# A nanobody against a Fic family protein

Our target is a Fic family protein from Bacteroidota, or possibly just one domain of it. The site we are looking at combines a helical surface, where hydrophobic side chains lie among arginines and polar residues, with a loop at the end of the chain.

Here is the target: MITLIQAEKIHNILIDSFGGTKGIRDQGGLMSALSRPFQTFEGSDLYITVIEKAAALIESLINKHPFIDGNKRTGYVLMRLLLLDNGRALFQVSNQPL

And here is the starting nanobody: QVQLVETGGGSVQAGDSLTLSCAASERSVAIIVVGWYRQVPGKEREPVAALNLINGRTNYADSVEGRFTISRDNAKNTMYLRMSSLKPEDTAVYYCAAAGFDRGLILGVYWGQGTQVTVSS

Folding the sequences together gives this model.
Amino acid sequence: MITLIQAEKIHNILIDSFGGTKGIRDQGGLMSALSRPFQTFEGSDLYITVIEKAAALIESLINKHPFIDGNKRTGYVLMRLLLLDNGRALFQVSNQPL
Amino acid sequence: QVQLVETGGGSVQAGDSLTLSCAASERSVAIIVVGWYRQVPGKEREPVAALNLINGRTNYADSVEGRFTISRDNAKNTMYLRMSSLKPEDTAVYYCAAAGFDRGLILGVYWGQGTQVTVSS
Repeated sequence: MITLIQAEKIHNILIDSFGGTKGIRDQGGLMSALSRPFQTFEGSDLYITVIEKAAALIESLINKHPFIDGNKRTGYVLMRLLLLDNGRALFQVSNQPL
Repeated sequence: QVQLVETGGGSVQAGDSLTLSCAASERSVAIIVVGWYRQVPGKEREPVAALNLINGRTNYADSVEGRFTISRDNAKNTMYLRMSSLKPEDTAVYYCAAAGFDRGLILGVYWGQGTQVTVSS
């Protein structure tokens, strides 16, 4: 699961590299968007495939617009990292180079 | 385009320490993972150390754990590998590597040119 701290770190990295204004406009909206891919129903994932999870994430981030700037850019990168993390690269216990 | 430049390589005696540095030429890539690899002639390039910039976790090859430390100075856009208790089997060309997104949001891996470390018994 992507945490609020991780999403904010990615937002900050992208702003530092490509410009814009740092900040969270709607923290509740950000937390809601980050949790949506990992929602469960009766103990099972609501979004089963990594592609379904990624679609839920980027749709929520774009619609909720939780950052001051770079919502589309941050959303795309978070989606890409979620797809890679299903290969256990970035958001799980193991830290491996791509 | 970002270029990675390694410095700090050289010849030392077994038991000595060395610190390698890797500087990025510019901040045009949103770097999310950095690492060090090494290659002995005739062998494949192998991972040595990695630092995940998103969660702060480090990972080391078994052969160097406890002796090598990866770190980063974000203000200088520079990564380091502190190598202590060096052994002759640590002799190799050391490469720094970074993974990140460019301005077009293409994920890429970027390599330095390599720096020679030679450890004599």

Residues are numbered sequentially along each chain, without an antibody numbering scheme. All the structures and binding outcomes we discuss come from computation, and none has been measured.

In the starting model, the binder's Ala30, in CDR1, rests on target Phe18, and Ile54, in CDR2, meets target Gln6 and Ile10. CDR3 reaches the helices through Phe101, Arg103 and Leu105. Each candidate makes one replacement in the parent sequence, meaning the best design so far, and is compared with it.

## CDR3 and CDR1 at the helices

We begin in CDR3 with R103I, which probably leaves the binder holding the target about as tightly, according to the prediction. Isoleucine lies against target Phe18 as arginine does, suggesting that this contact needs no charge. The pose shifts, and binder Val33 and Tyr37 pick up target Phe91, but with no net benefit, so we keep the parent sequence.

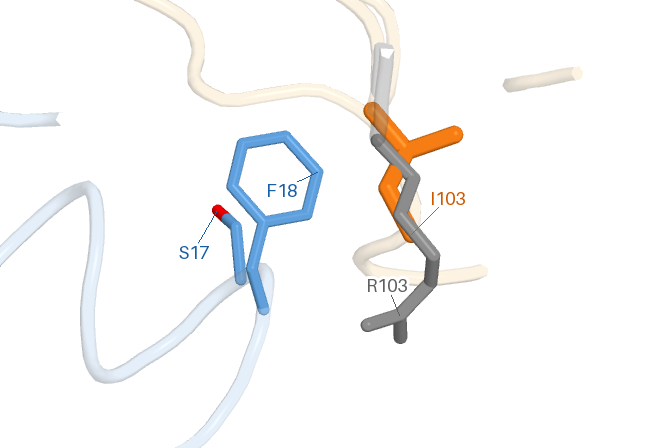
R103I near target Ser17 and Phe18, with the old side chain in gray, the new one in orange and target residues in blue. Only one of the repeated predictions is pictured each time, with dashes for its possible hydrogen bonds; only those that persist from model to model count as bonds in the text.

Next door is D102K, and its predicted classification is strongly affinity-reducing. Binder Asp102 only grazes target Phe18, yet with lysine the nanobody cannot be placed reliably. Reversing the charge may be unwelcome near a site bearing arginines, although the contacts do not establish that.

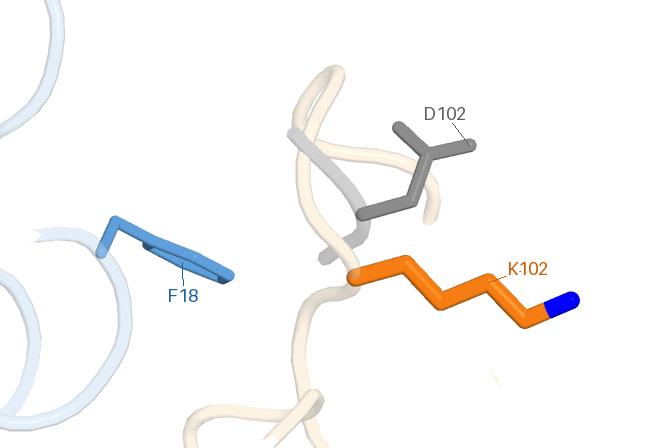
D102K beside target Phe18.

With F101L, also in CDR3, the modelled association seems to deteriorate sharply. The phenylalanine sits against target Val77, Arg80 and Leu81, while the leucine candidate has no dependable pose. Leucine is hydrophobic too, so the size and flat face of the ring presumably matter.

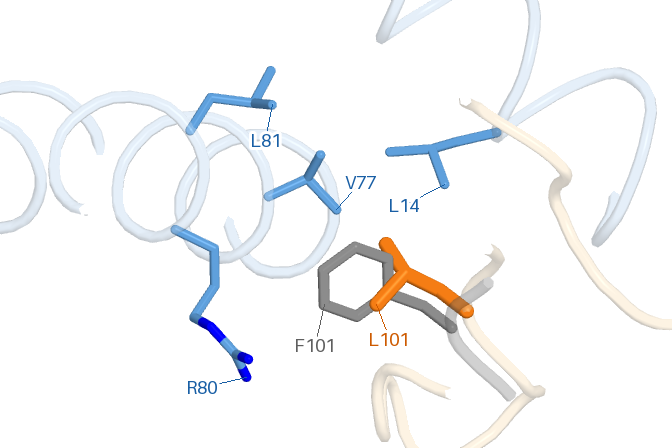
F101L among target Leu14, Val77, Arg80 and Leu81.

Over in CDR1, A30K is expected to weaken binding greatly. Alanine puts just a methyl group against target Phe18. With lysine no convincing complex emerges, perhaps because a long, charged side chain has no room there.

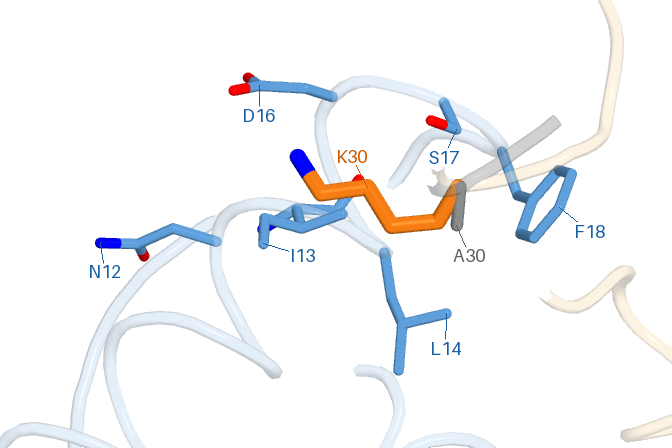
A30K, laid onto the parent sequence's pose, near target Ile13, Leu14, Ser17 and Phe18.

## Around the target's terminal loop

If L107G is introduced into CDR3, binding is predicted to weaken. The leucine only brushes target Arg80 and Leu84, but with glycine the pose becomes uncertain. Glycine removes the side chain and frees the backbone, which may leave CDR3 less well shaped.

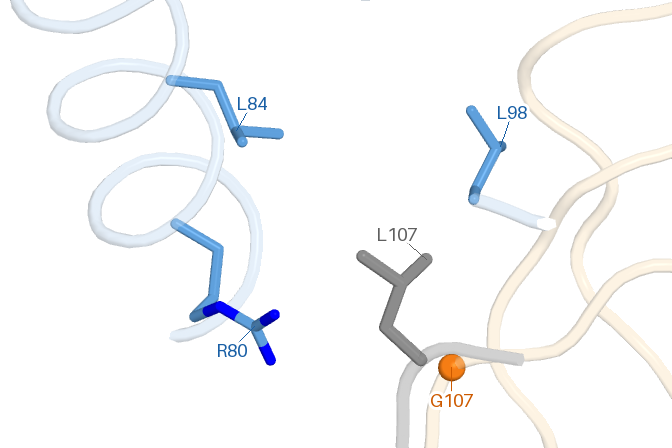
L107G with target Arg80, Leu84 and Leu98.

Through N52G we modify CDR2, and the computed affinity falls. Binder Asn52 makes only glancing contact with target Leu90, and again the glycine candidate cannot be positioned with confidence. So light a contact hardly explains the loss; the asparagine may help support its own loop.

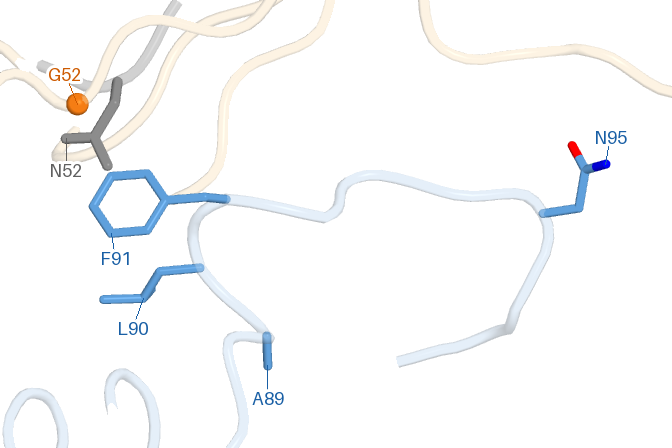
N52G near target Ala89, Leu90, Phe91 and Asn95.

V109T, in CDR3, probably leaves the binder gripping more tightly, the prediction tells us. Neither valine nor threonine makes a lasting target contact at this stage. A methyl becomes a hydroxyl on a side chain of similar shape, and the contacts do not say why that helps. This candidate becomes the parent sequence.

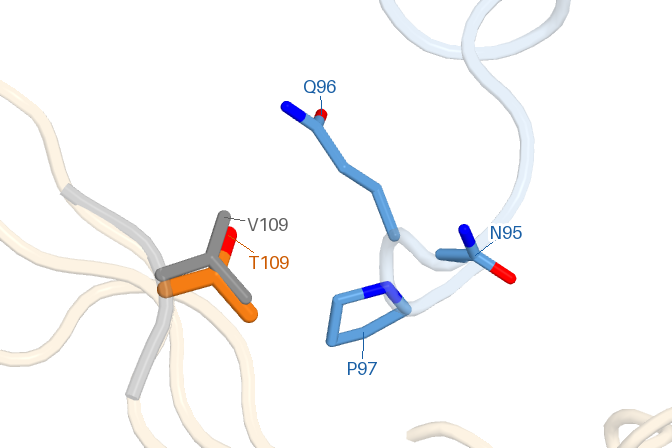
V109T with target Asn95, Gln96 and Pro97.

Now take A97W, at the base of CDR3, whose predicted classification is affinity-enhancing. Alanine has no consistent contact with the target, whereas tryptophan reaches its Gln96 and Pro97. A broad aromatic ring is a natural partner for proline, which plausibly contributes. Binder Ala99 and Leu107 also settle against target Leu98, and binder Arg103 no longer sits close to the similarly charged target Arg73. We carry Trp97 forward.

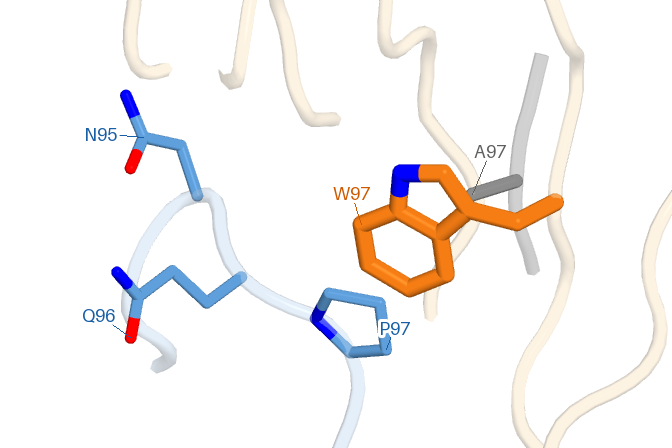
A97W with target Asn95, Gln96 and Pro97.

With V33R, in CDR1, the modelled association seems to improve. Valine makes no persistent contact, but the longer arginine skims target Gln92, Val93, Ser94, Gln96, Pro97 and Leu98. Its reach and polar tip may suit this loop, though the contacts are all light and show no salt bridge. Arg33 joins Trp97 and Thr109 in the parent sequence.

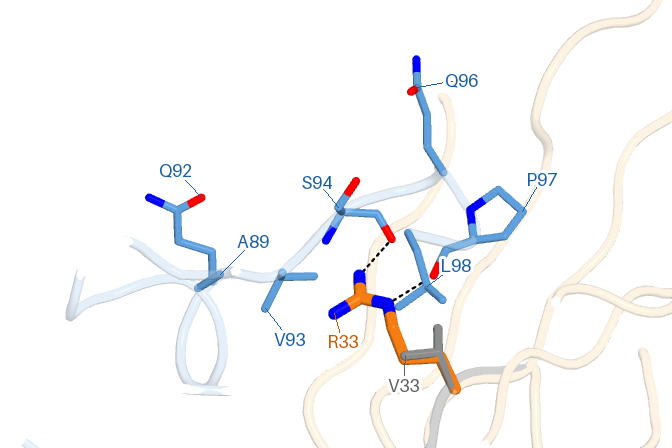
V33R alongside target Gln92, Val93, Ser94, Gln96, Pro97 and Leu98.

## The helical face and its margins

Staying in CDR1, A30I is expected to weaken binding severely. Where alanine fits against target Phe18, isoleucine yields no trustworthy pose. This replacement is uncharged, so bulk looks like the problem it shares with lysine.

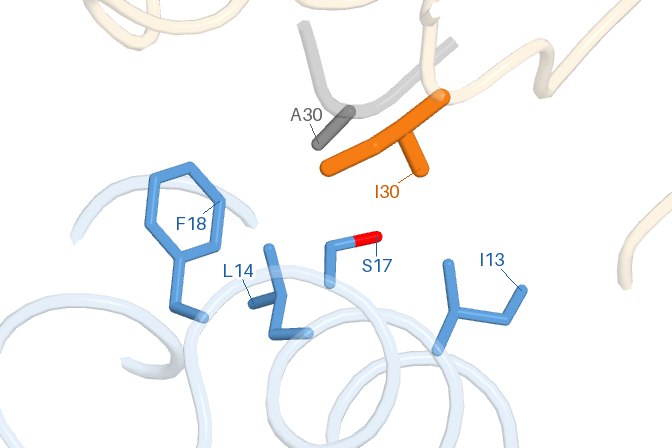
A30I among target Ile13, Leu14, Ser17 and Phe18.

If G104N is introduced into CDR3, predicted binding stays about the same. Neither residue engages the target steadily, and the loop apparently tolerates a side chain here. The parent sequence keeps its glycine.

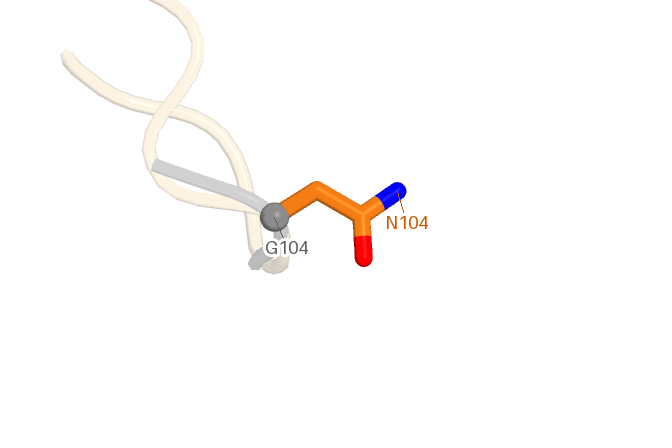
G104N, with no target residue near enough to draw.

N55D modifies the binder in CDR2, and its computed affinity holds steady. Asparagine lightly touches target Gln6 and Phe91, and aspartate retains only the touch on Phe91. Binder Tyr37 gains a hydrogen bond to target Gln96, without any evident overall advantage, and the replacement is left behind.

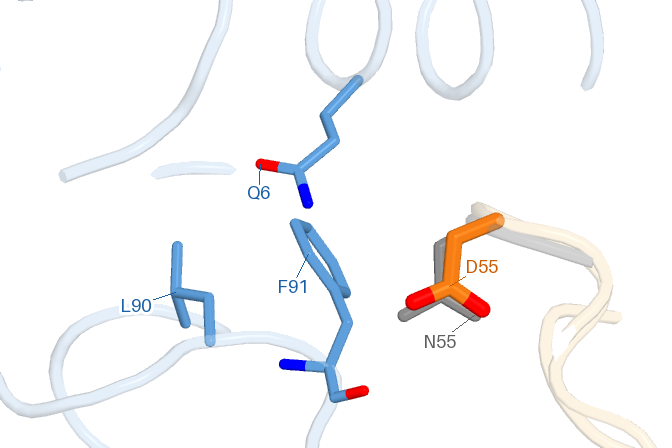
N55D near target Gln6, Leu90 and Phe91.

Back in CDR1, A30L probably leaves the binder far more loosely attached, by the prediction. Alanine's contact with target Phe18 again gives way to an unresolved pose. Leucine branches farther from the backbone than isoleucine and suffers likewise, so the simplest reading of lysine, isoleucine and leucine together is a shortage of space.

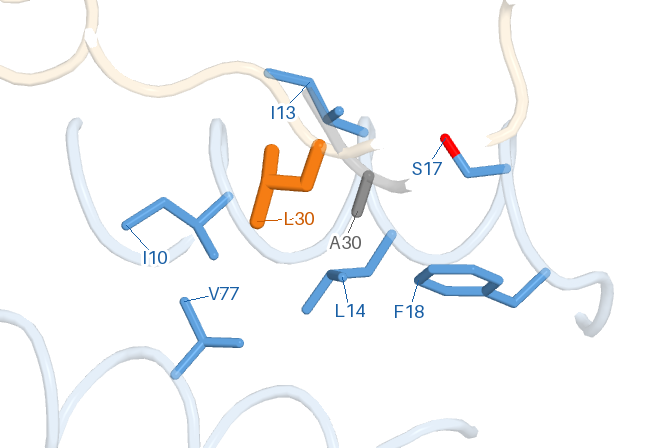
A30L among target Ile10, Ile13, Leu14, Ser17, Phe18 and Val77.

For L105Q, in CDR3, the predicted classification is affinity-reducing. Leucine lies against target Arg73 and Tyr76. Glutamine keeps Tyr76, loses Arg73 and makes a backbone hydrogen bond to target Arg80. Meanwhile, binder Asn52 gains hydrogen bonds to the target backbone at Ala89 and Gln92, and binder Ile54 meets target Leu90. Notice that these additions do not rescue the candidate, which suggests that leucine's nonpolar packing is worth more.

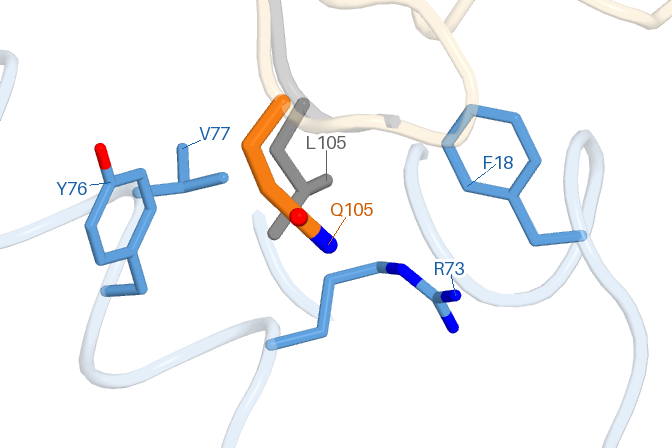
L105Q with target Phe18, Arg73, Tyr76 and Val77.

With I106R, one step along CDR3, the modelled association seems to hold. Neither side chain has a stable contact with the target, which may be why such a different chemistry matters so little. We stay with isoleucine.

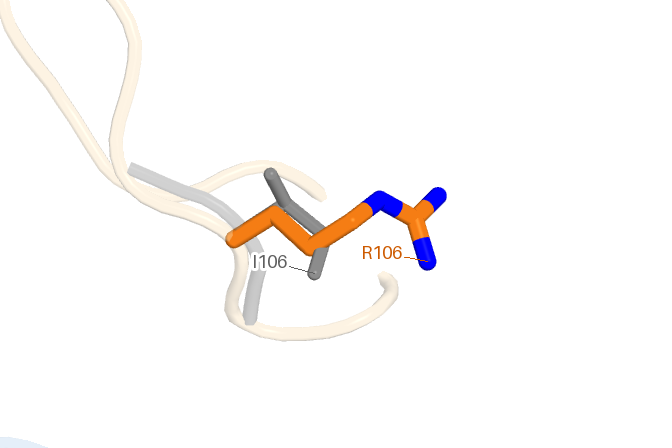
I106R, with no target residue within drawing range.

## CDR3 and CDR2 at the target's tail

The CDR3 reversal T109V is expected to leave binding much as it is. In the present parent sequence, Thr109 rests on target Pro97; valine does the same and adds target Leu98. Threonine's earlier advantage does not reappear now that the binder has Trp97 and Arg33, so the value of a replacement may depend on its surroundings. Threonine stays.

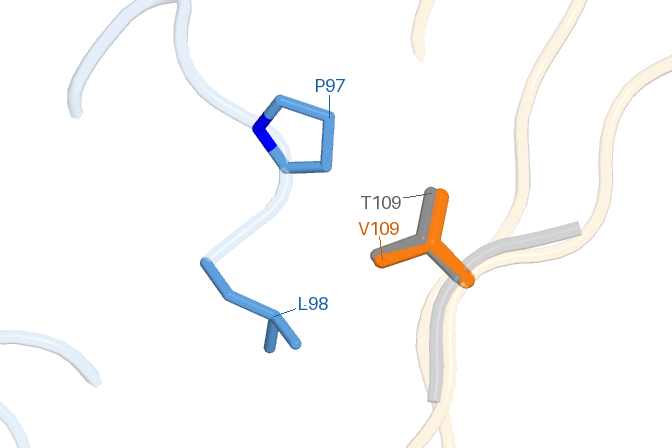
T109V beside target Pro97 and Leu98.

If N52W is introduced into CDR2, binding is predicted to stay about the same. Asparagine now just grazes target Gln92, while tryptophan lies against target Phe91 and Leu98. Binder Arg27 gains a backbone hydrogen bond to target Ser17, and binder Leu53 meets target Ile13, but binder Phe101 loses target Leu81. The gains and the loss may offset each other, and the parent sequence stands.

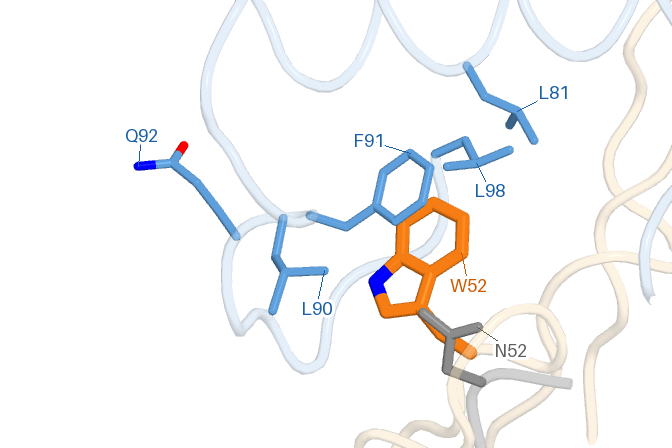
N52W among target Leu81, Leu90, Phe91, Gln92 and Leu98.

## The whole interface

The best design overall carries V33R, A97W and V109T. It is predicted to bind far better than the starting nanobody, with moderate confidence in the modelled interface.

Here is its sequence: QVQLVETGGGSVQAGDSLTLSCAASERSVAIIRVGWYRQVPGKEREPVAALNLINGRTNYADSVEGRFTISRDNAKNTMYLRMSSLKPEDTAVYYCWAAGFDRGLILGTYWGQGTQVTVSS

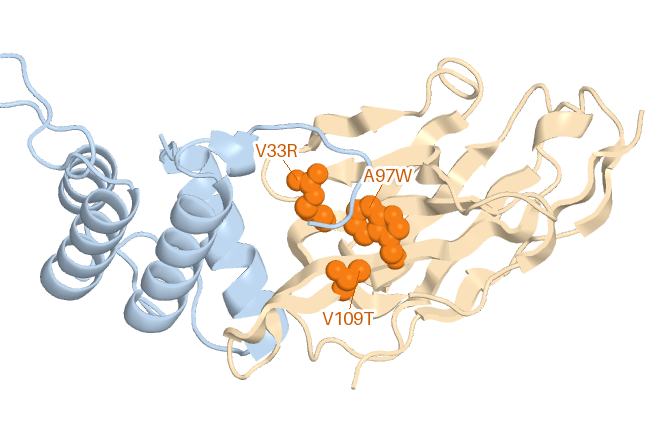
The final complex, with the target in pale blue, the binder in pale orange and side chains that differ from the start as orange spheres.

So what does this target want? At the helices, the predictions favor a small residue at binder position 30 against target Phe18, an aromatic ring at 101 against target Val77, Arg80 and Leu81, and a nonpolar side chain at 105 against target Arg73 and Tyr76. Binder position 103 accepts either arginine or isoleucine.

At the terminal loop, they favor a large aromatic at binder position 97, meeting target Gln96 and Pro97, and the long reach of arginine at 33. Binder Ala99, Leu107, Thr109 and Trp111 complete the packing around target Pro97 and Leu98, with valine serving about as well at 109 in this setting. Binder Val29, Pro47, Ile54, Arg57 and Asn59 also contact the target, but their preferences are untested.

The predictions argue against bulk at binder position 30, leucine at 101, lysine at 102, glutamine at 105, and glycine at 52 or 107. They favor keeping the close fit on the helices while extending the binder's reach to the loop.